A minibinder against a Campylobacterales restriction endonuclease

We start with a helical minibinder of 78 residues, which rests mainly by its second and third helices, and the acidic loop between them, against a restriction endonuclease from Campylobacterales. All the structures and binding effects here are computed, not measured.

The target, possibly one domain of the enzyme: MIIYLQDMVDFLRENPVRLINDNDDGRINSATNENIVLDKLSTKFDINIPQVRCWYDFVMPLQNKLFVNVKISDLSNNSADNCSSKLGMGYALCGIENLPIHWEKFHQILANELKTGYDYYFLVVNKNNTSDCFWTSLKRIKTLTSNGNNLPFQCDWSQNRDFSSRSEIEATRYILKTYIESWDKKAKGYPFILKEMLVNNKIFDSE

The starting design: GGELMDYDEFMERMAEATGLDEVLAVLARFVRSLNADDDDGVEETDEELRLNVEFVLREYAARNPDFARKFNALAARQ

Structure prediction before any mutation:
């Protein structure tokens, strides 16, 4: 699994592509640039790209599926940027594809169905130099940034090239803690129910 | 933004609401505000919106007993 991501990074480093910045709307540029990177990867790797936009950009159809999101960033000490969708986080923490995203059920699953051995992966590519790229994953990111306007949280990609030393269980707690902090910034009182469930299930320590 | 509603505005508007339709409109606007900048890659359906509204209403009523009595009185007048 990890070997395939490193092979993709090595391939992009050896075979750079030119990305665009032609549109005023950065979301259009990001979508186009993701497709350029996906097209390049498809020349060498057997990746499955969903026909309709969903919570991942591609999947490797391995024994344990590898779900990957492509992040285009200028990597020049930018502020924190969007990190994972809630569905990507749900898969990383619970091993369940396409969780219901309405909050009551989603949070019940996060509190009661945590599993080890799953993750959600990122291929991070410098917009200005595609040979400057790396891979990481939700459980390997050193520093997540809680944010009330971007659930579940953000990440400064330029500051997360190195992997965290957390165990998988520590990473799970960190991810959940950051998600709850984001909710607390967004809507006081709402994360209290998820946090209380995690304390009751001994995922978090009692206060 | 006039369409986005943070938690403090939500609490104020729920306290000021005088009819069932106004209560439901405030709830729907708050739920939409909470989802506004999410990057889920999946479009929220009308059913998911309704389930989130029902959840927020239930949590609000549990934490605000005076509202629960007010809401029952509003619903009885319908």
């Amino acid at each position: 699994m990890i070997i395939y991501l490193q092979d993709m990074v090595d391939f992009l480093r050896e075979n750079p592509v030119r990305l665009i910045n032609d549109n005023d709307d950065g979301r259009i540029n990001s979508a186009t640039n993701e497709n350029i990177v996906l097209d390049k990867l498809s020349t060498k790797f057997d990746i499955n790209i969903p026909q309709v936009r969903c919570w991942y950009d591609f999947v490797m159809p391995l024994q344990n599926k590898l779900f990957v999101n492509v992040k285009i960033s200028d990597l020049s000490n930018n502020s924190a940027d969007n990190c994972s969708s809630k569905l990507g986080m749900g898969y990383a923490l619970c091993g369940i594809e396409n969780l219901p995203i309405h909050w009551e059920k989603f949070h019940q699953i996060l509190a009661n169905e945590l599993k080890t051995g799953y993750d959600y992966y990122f291929l991070v590519v410098n917009k200005n130099n595609t040979s400057d790229c790396f891979w990481t994953s939700l459980k390997r990111i050193k520093t997540l940034t809680s944010n009330g306007n971007n659930l579940p949280f953000q990440c400064d990609w330029s500051q997360n090239r190195d992997f965290s030393s957390r165990s998988e269980i520590e990473a799970t707690r960190y991810i959940l803690k950051t998600y709850i902090e984001s909710w607390d910034k967004k809507a006081k009182g709402y994360p209290f129910i998820l946090k209380e469930m995690l304390v009751n299930n001994k995922i978090f320590d009692s206060e | 933004g006039g369409e986005l509603m943070d938690y403090d505005e939500f609490m104020e508007r729920m306290a000021e609401a005088t009819g069932l339709d106004e209560v439901l409109a405030v709830l729907a606007r708050f739920v939409r505000s909470l989802n506004a900048d999410d990057d889920d890659g999946v479009e929220e359906t009308d059913e998911e919106l309704r389930l989130n509204v029902e959840f927020v209403l239930r949590e609000y009523a549990a934490r605000n007993p005076d509202f629960a009595r007010k809401f029952n009185a509003l619903a009885a007048r319908q």

Binder Leu34, Asn52 and Phe55 gather around target Trp103, and Asn52 also hydrogen-bonds to its backbone. In the binder's loop, Asp38 forms a salt bridge with target Lys86, while Asp40 bonds to that lysine's backbone. Binder Arg58 pairs with target Glu104, and binder Tyr7, Glu59 and Arg63 meet the target stretch from Ala187 to Ile193. Each design is made from the best sequence so far, which I call the parent sequence.

My guess is that V42E/E59L leaves predicted binding about unchanged. The new Glu42 lies against target Leu87, and position 59 trades target Ile193 for Pro191. A salt bridge also appears between binder Asp8 and target Lys188, but there is no net benefit, so we keep the parent sequence.

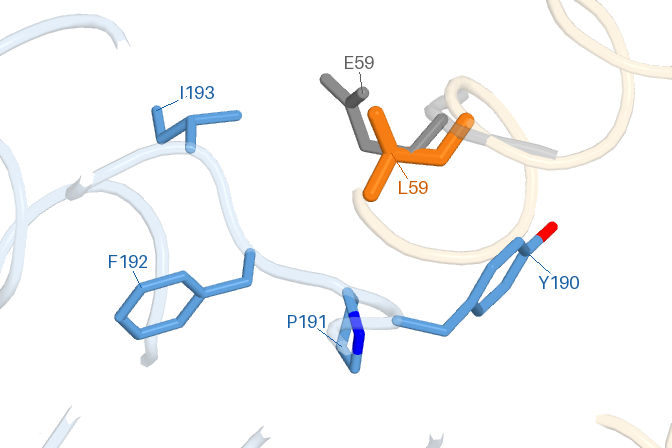
E59L beside target Pro191 and Ile193, with the old side chain in gray, the new one in orange and target residues in blue. Only one of the repeated predictions is pictured each time, with dashes for its possible hydrogen bonds; the text follows the consensus of the predictions, so the two can differ.

If we introduce V26L/V56L/L57V/R63A, what we see is tighter predicted binding. Leu56 settles against target Trp103, which the shorter valine only grazed. Position 63 gives up a hydrogen bond to the backbone of target Gly189 and meets Phe192 instead, and binder Phe30 reaches target Ala187. Positions 26 and 57 make no lasting contact. Better hydrophobic packing is a plausible cause, though no substitution is tested alone. All four carry forward.

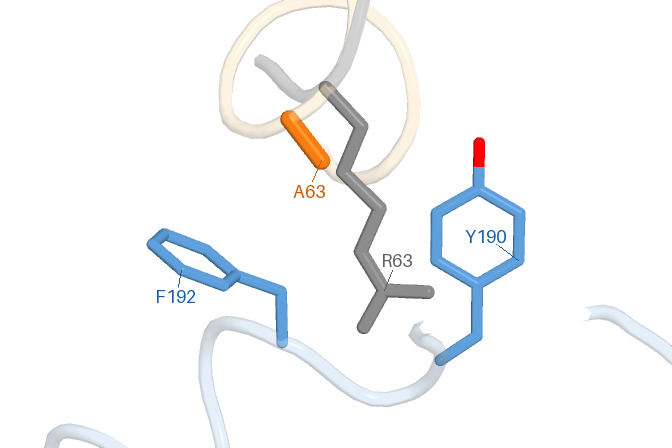
R63A near target Tyr190 and Phe192, with the old binder laid onto the new pose.

If L34E/D39E is applied to the binder, predicted binding goes down sharply. Leu34, on the second helix, sits against target Trp103, Trp183 and Lys186. Glutamate gains a salt bridge to Lys186 and a hydrogen bond to the backbone of target Leu151, but leaves Trp183. Position 39 switches its salt bridge from target Arg53 to Lys71, and binder Asp40 loses its bond to target Lys86. Burying a charge beside tryptophan may cost more than the new polar contacts repay. The parent sequence stays.

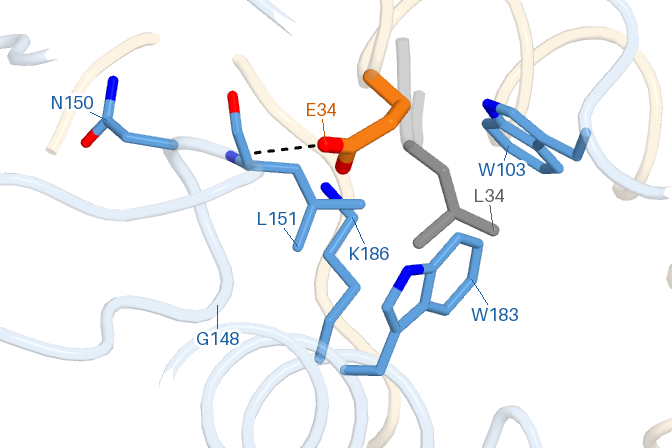
L34E among target Trp103, Leu151, Trp183 and Lys186.

Y7M/E59F appears to impair modelled binding severely, and we set it aside. Met7, on the first helix, keeps target Ala187 but loses Lys188. In the parent sequence, Glu59 now hydrogen-bonds to the backbone of target Phe192 and Ile193, which a phenylalanine side chain cannot do. Those bonds are absent from the starting design, which may be why leucine was tolerated there.

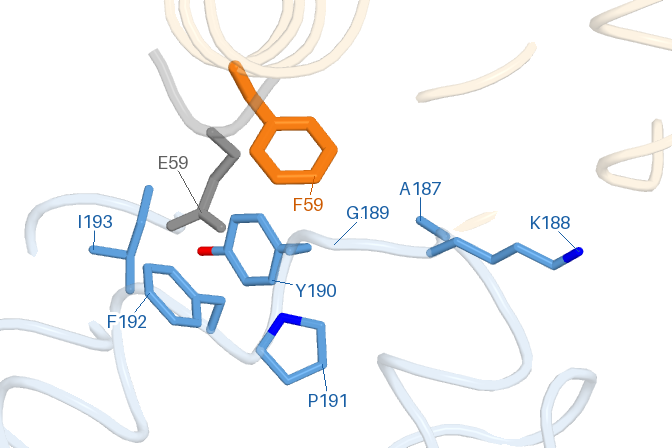
E59F alongside target residues Ala187 through Ile193.

My expectation is that N35D/N52Y/R58H weakens binding greatly. The variant cannot be placed reliably, so we can only ask what it replaces: Asn35 and Asn52 against target Trp103, and Arg58 paired with target Glu104. Tyrosine probably cannot reproduce Asn52's close hydrogen bond to the target backbone. None of these is kept.

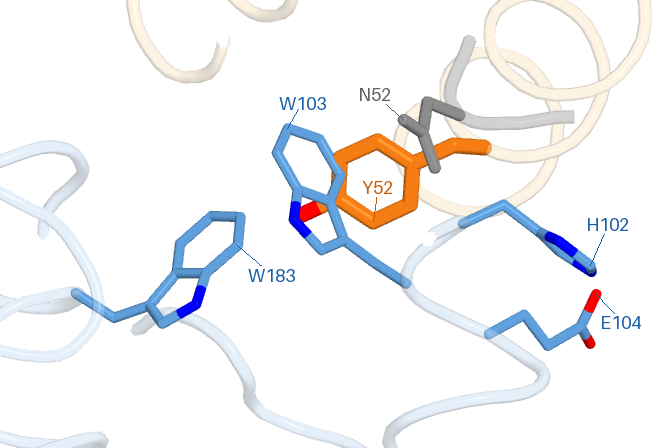
N52Y near target His102 and Trp103, with the variant laid onto the earlier design's pose.

If we introduce L34D/D40L/F55M, the prediction is much looser binding, again with no dependable placement. Leu34 and Phe55 both cover target Trp103 and Trp183 in the parent sequence, while Asp40 hydrogen-bonds to target Ser85 and the backbone of Lys86 and Leu87. Putting charge in a greasy site and grease in a polar one could each do harm. We keep the parent sequence.

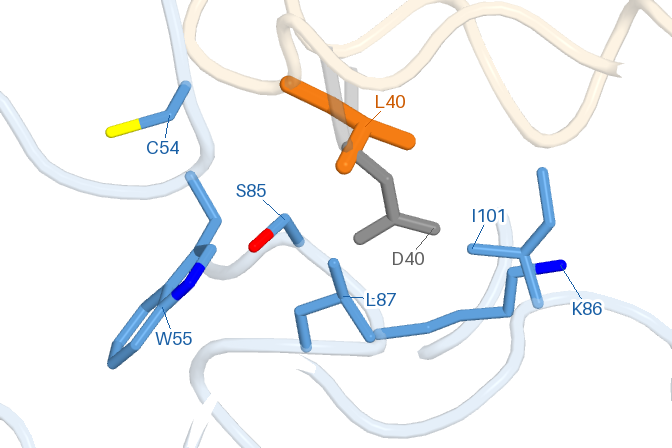
D40L with target Trp55, Ser85, Lys86 and Leu87.

If Y7F/G19S/E59P is applied, computed binding falls steeply, and the design is dropped. Its position on the target is uncertain. Tyr7 loses its hydroxyl, and Gly19 had no stable contact to lose. I suspect the proline, which removes Glu59's hydrogen-bonding group and may distort the third helix.

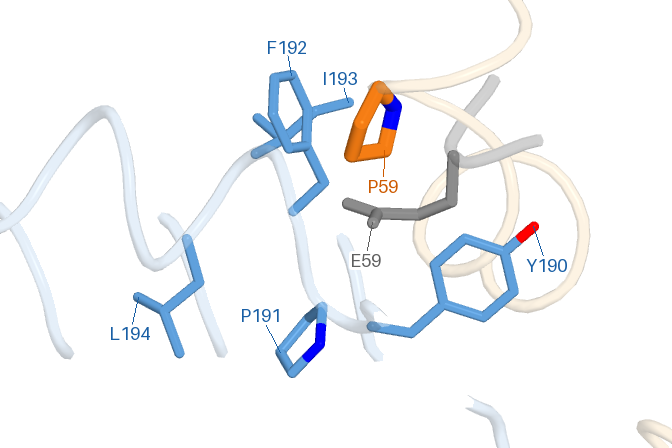
E59P near target Phe192 and Ile193, with the variant laid onto the earlier design's pose.

E48W/L51Q/Y60D appears to impair predicted binding badly, leaving no trustworthy complex. In the parent sequence's third helix, Leu51 rests on target His102, Glu48 skims Ile101 and His102, and Tyr60 brushes target Tyr190. Such modest contacts do not readily explain so large a loss. The parent sequence stands.

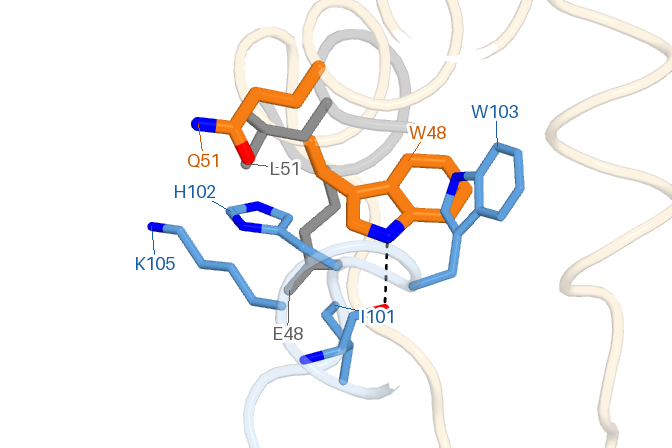
E48W/L51Q beside target Ile101, His102 and Trp103.

My guess is that G41K/R58F/A62E weakens predicted binding. Lys41, in the binder's loop, gains salt bridges to the target's Glu34 and Asp57, but binder Asp39 loses its own to target Arg53. Phe58 exchanges the pairing with target Glu104 for contact with Ile193, and Glu62 leaves target Phe192. The losses seem to outweigh the gains, so nothing carries forward.

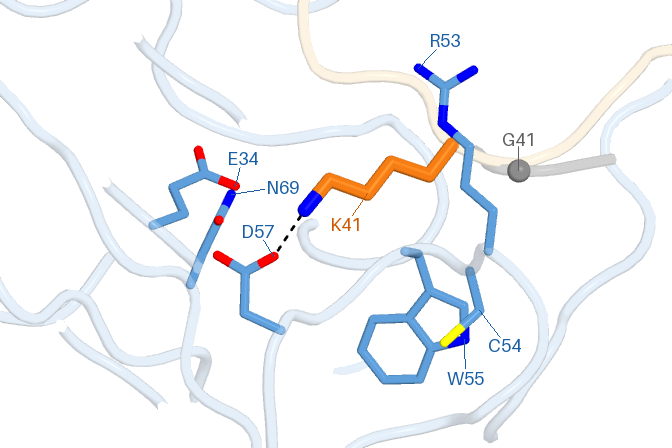
G41K among target Glu34, Arg53, Cys54 and Asp57.

If we introduce T18E/E48D/F71Y, what we expect to see is tighter binding. The shorter Asp48 sits against target Ile101, which glutamate only skimmed. In the loop, binder Asp37 reaches target Asn150, and binder Asp40 makes a backbone-to-backbone hydrogen bond with target Trp55. Positions 18 and 71 have no persistent target contact, so any contribution from them is probably indirect. This becomes the parent sequence.

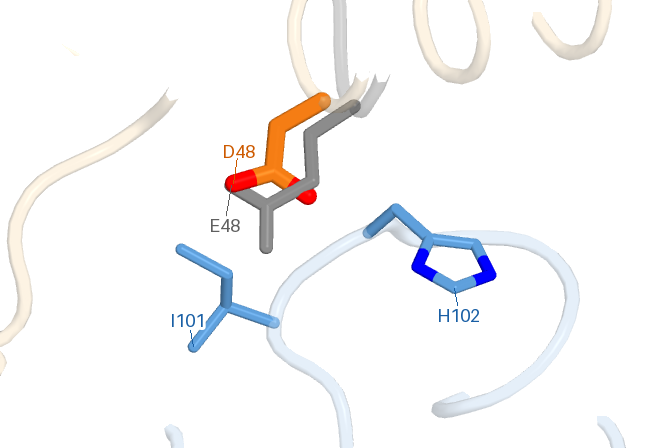
E48D next to target Ile101 and His102.

If N35Y/D48W/L51H is applied to the binder, predicted binding goes far down, and no clear arrangement emerges. The replaced residues touch target Trp103, Ile101 and His102 respectively. Bulky rings may simply crowd this closely fitted stretch. We stay with the parent sequence.

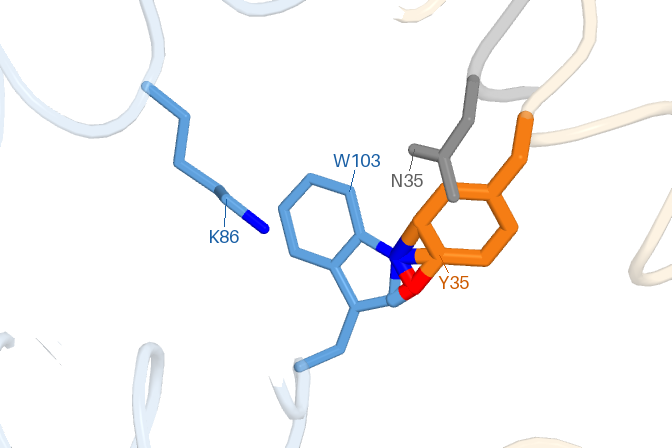
N35Y with target Lys86 and Trp103.

D48N/E59Y/A63R appears to impair computed binding, so it is not kept. Asn48 draws back from target Ile101. Tyr59 bonds to the backbone of target Tyr190 but gives up glutamate's bonds to Phe192 and Ile193. Arg63 finds a salt bridge with target Glu196, which apparently does not make up the difference.

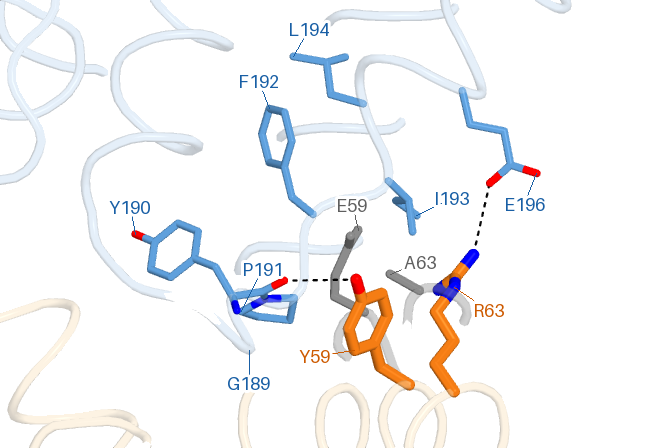
E59Y/A63R near target Tyr190, Phe192, Ile193 and Glu196.

My prediction is that L34Y/L56Y weakens binding greatly. Tyr34 retains leucine's partners and adds target Leu151, while Tyr56 reaches target Tyr190. Yet binder Phe30, Asn35 and Asp38 lose their contacts with target Ala187, Trp103 and Lys86. Perhaps the larger rings prop the surfaces apart. The parent sequence is unchanged.

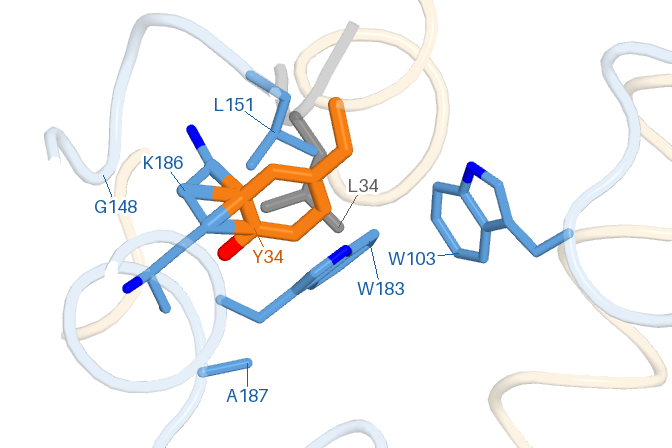
L34Y among target Trp103, Leu151, Trp183 and Lys186.

If we introduce G41H/E44L/L51H/N52L, we see much looser modelled binding, without a reliable structure for the complex. Loop residues Gly41 and Glu44 hardly touch the target, whereas Leu51 and Asn52 both lie on target His102. Leucine is near asparagine in size but cannot make its bond to the backbone of target Trp103, a likely part of the loss. We discard this design.

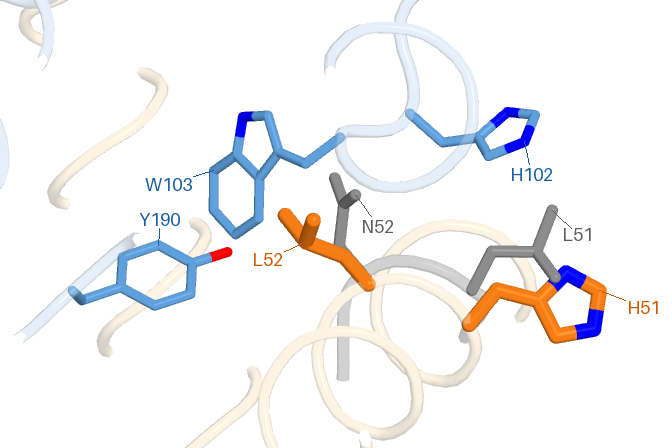
L51H/N52L near target His102 and Trp103, with the variant laid onto the earlier design's pose.

If G2E/V23L/A75K is applied, predicted binding goes up. None of these positions holds a contact with the target, before or after. Binder Phe55 shifts from target His107 to Ile193, but the contacts do not really explain the gain. All three join the parent sequence.

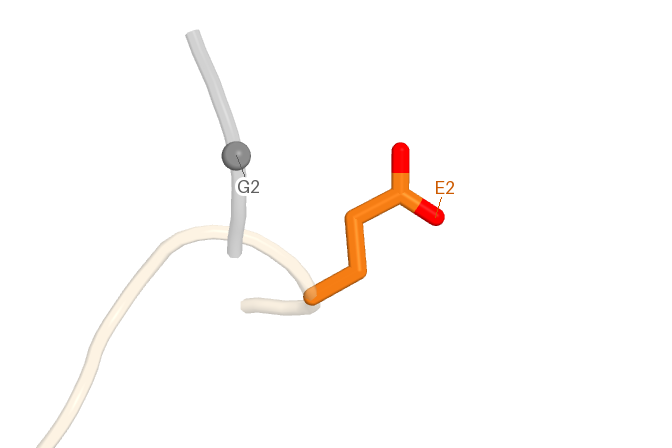
G2E, with the old binder laid onto the new pose and no target residue close enough to draw.

D39Y/N52Y/L56I appears to impair predicted binding heavily, and where the binder sits becomes unclear. Asp39 only grazes target Arg53 and Ser85, while Leu56 lies against target Trp103 and Tyr190. Losing Asn52's hydrogen bond is again a suspect, although isoleucine's different branching could also matter. We keep the parent sequence.

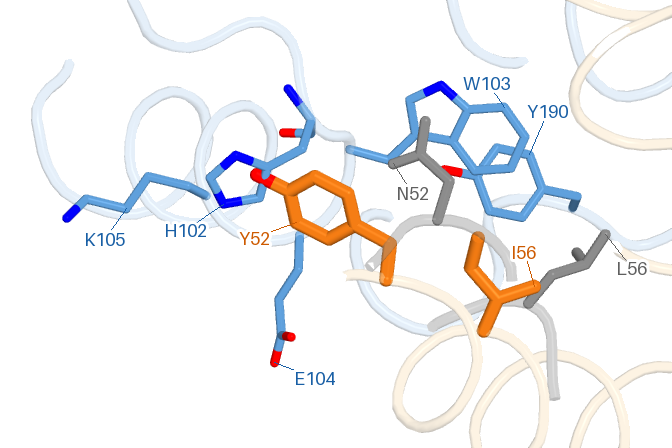
N52Y/L56I near target His102, Trp103 and Tyr190, with the variant laid onto the earlier design's pose.

My guess is that A62V/D66E strengthens predicted binding. Position 62 stays on target Phe192, where valine plausibly offers the ring more nonpolar surface, and binder Ala63 gains contact with target Gly189. Position 66, on the fourth helix, has no settled target contact either way. Both substitutions are kept.

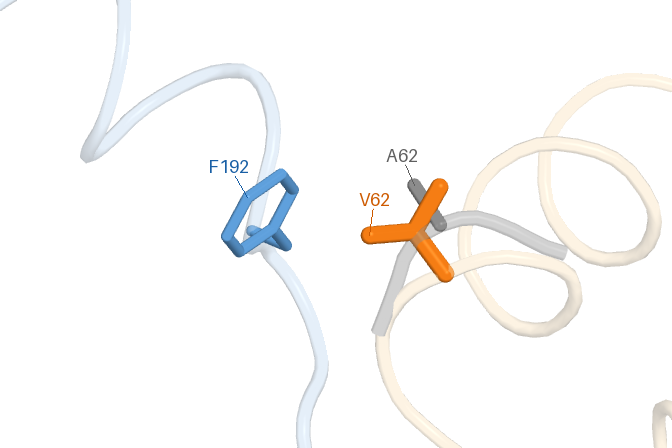
A62V beside target Phe192.

If we introduce N35I/F55L/V62F, what we expect is far looser binding. Ile35 loses asparagine's hydrogen bond to target Trp103 and scarcely reaches that residue. Leu55 keeps most of phenylalanine's partners but loses target Ile193, and Phe62 finds no partner beyond target Phe192. A poorer fit around Trp103 may be responsible, and the parent sequence stays.

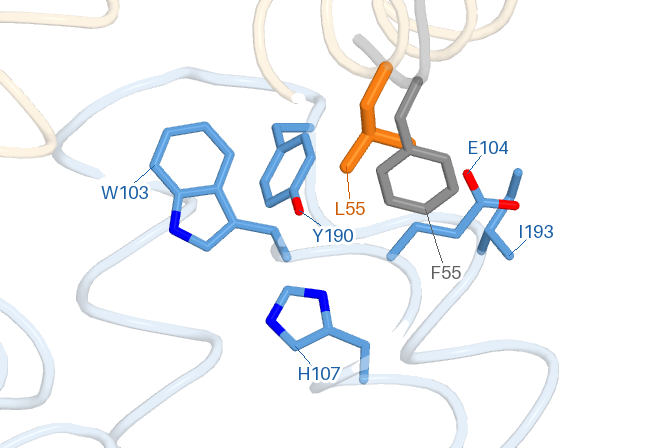
F55L among target Trp103, Glu104, Tyr190 and Ile193.

The best design overall therefore combines V26L/V56L/L57V/R63A, T18E/E48D/F71Y, G2E/V23L/A75K and A62V/D66E. It is predicted to bind far better than the start, with a confidently modelled interface.

Its sequence: GEELMDYDEFMERMAEAEGLDELLALLARFVRSLNADDDDGVEETDEDLRLNVEFLVREYAVANPEFARKYNALKARQ

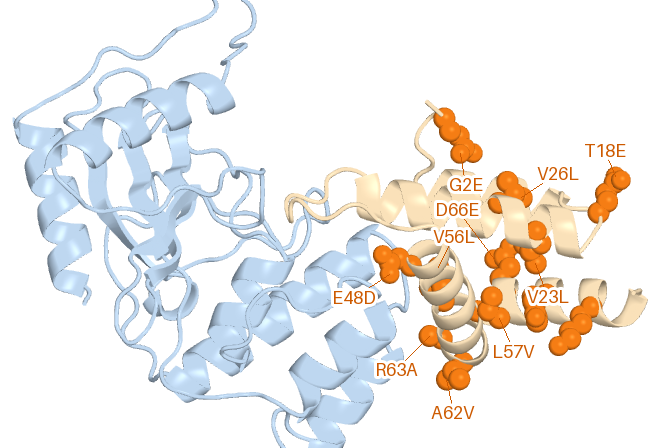
The whole final complex, with the target in pale blue, the binder in pale orange and side chains that differ from the start as orange spheres.

So what does this target want? Since the substitutions come in groups, each position's preference is an inference. The predictions favor a snug enclosure of target Trp103, with leucine at binder positions 34 and 56, phenylalanine at 55, and hydrogen-bonding asparagines at 35 and 52. They favor binder Asp40 and Glu59 bonding to exposed target backbone, and binder Asp38 and Arg58 pairing with target Lys86 and Glu104. At the edges, they favor binder Asp48 and Leu51 against target Ile101 and His102, and small nonpolar residues at binder positions 62 and 63 against target Phe192.

The predictions disfavor charge or a large ring at binder position 34, bulky aromatics at 35 and 48, and replacing Asn52 or, once its backbone bonds have formed, Glu59. Above all, they favor preserving those established contacts over trading them for a new salt bridge or a bigger side chain.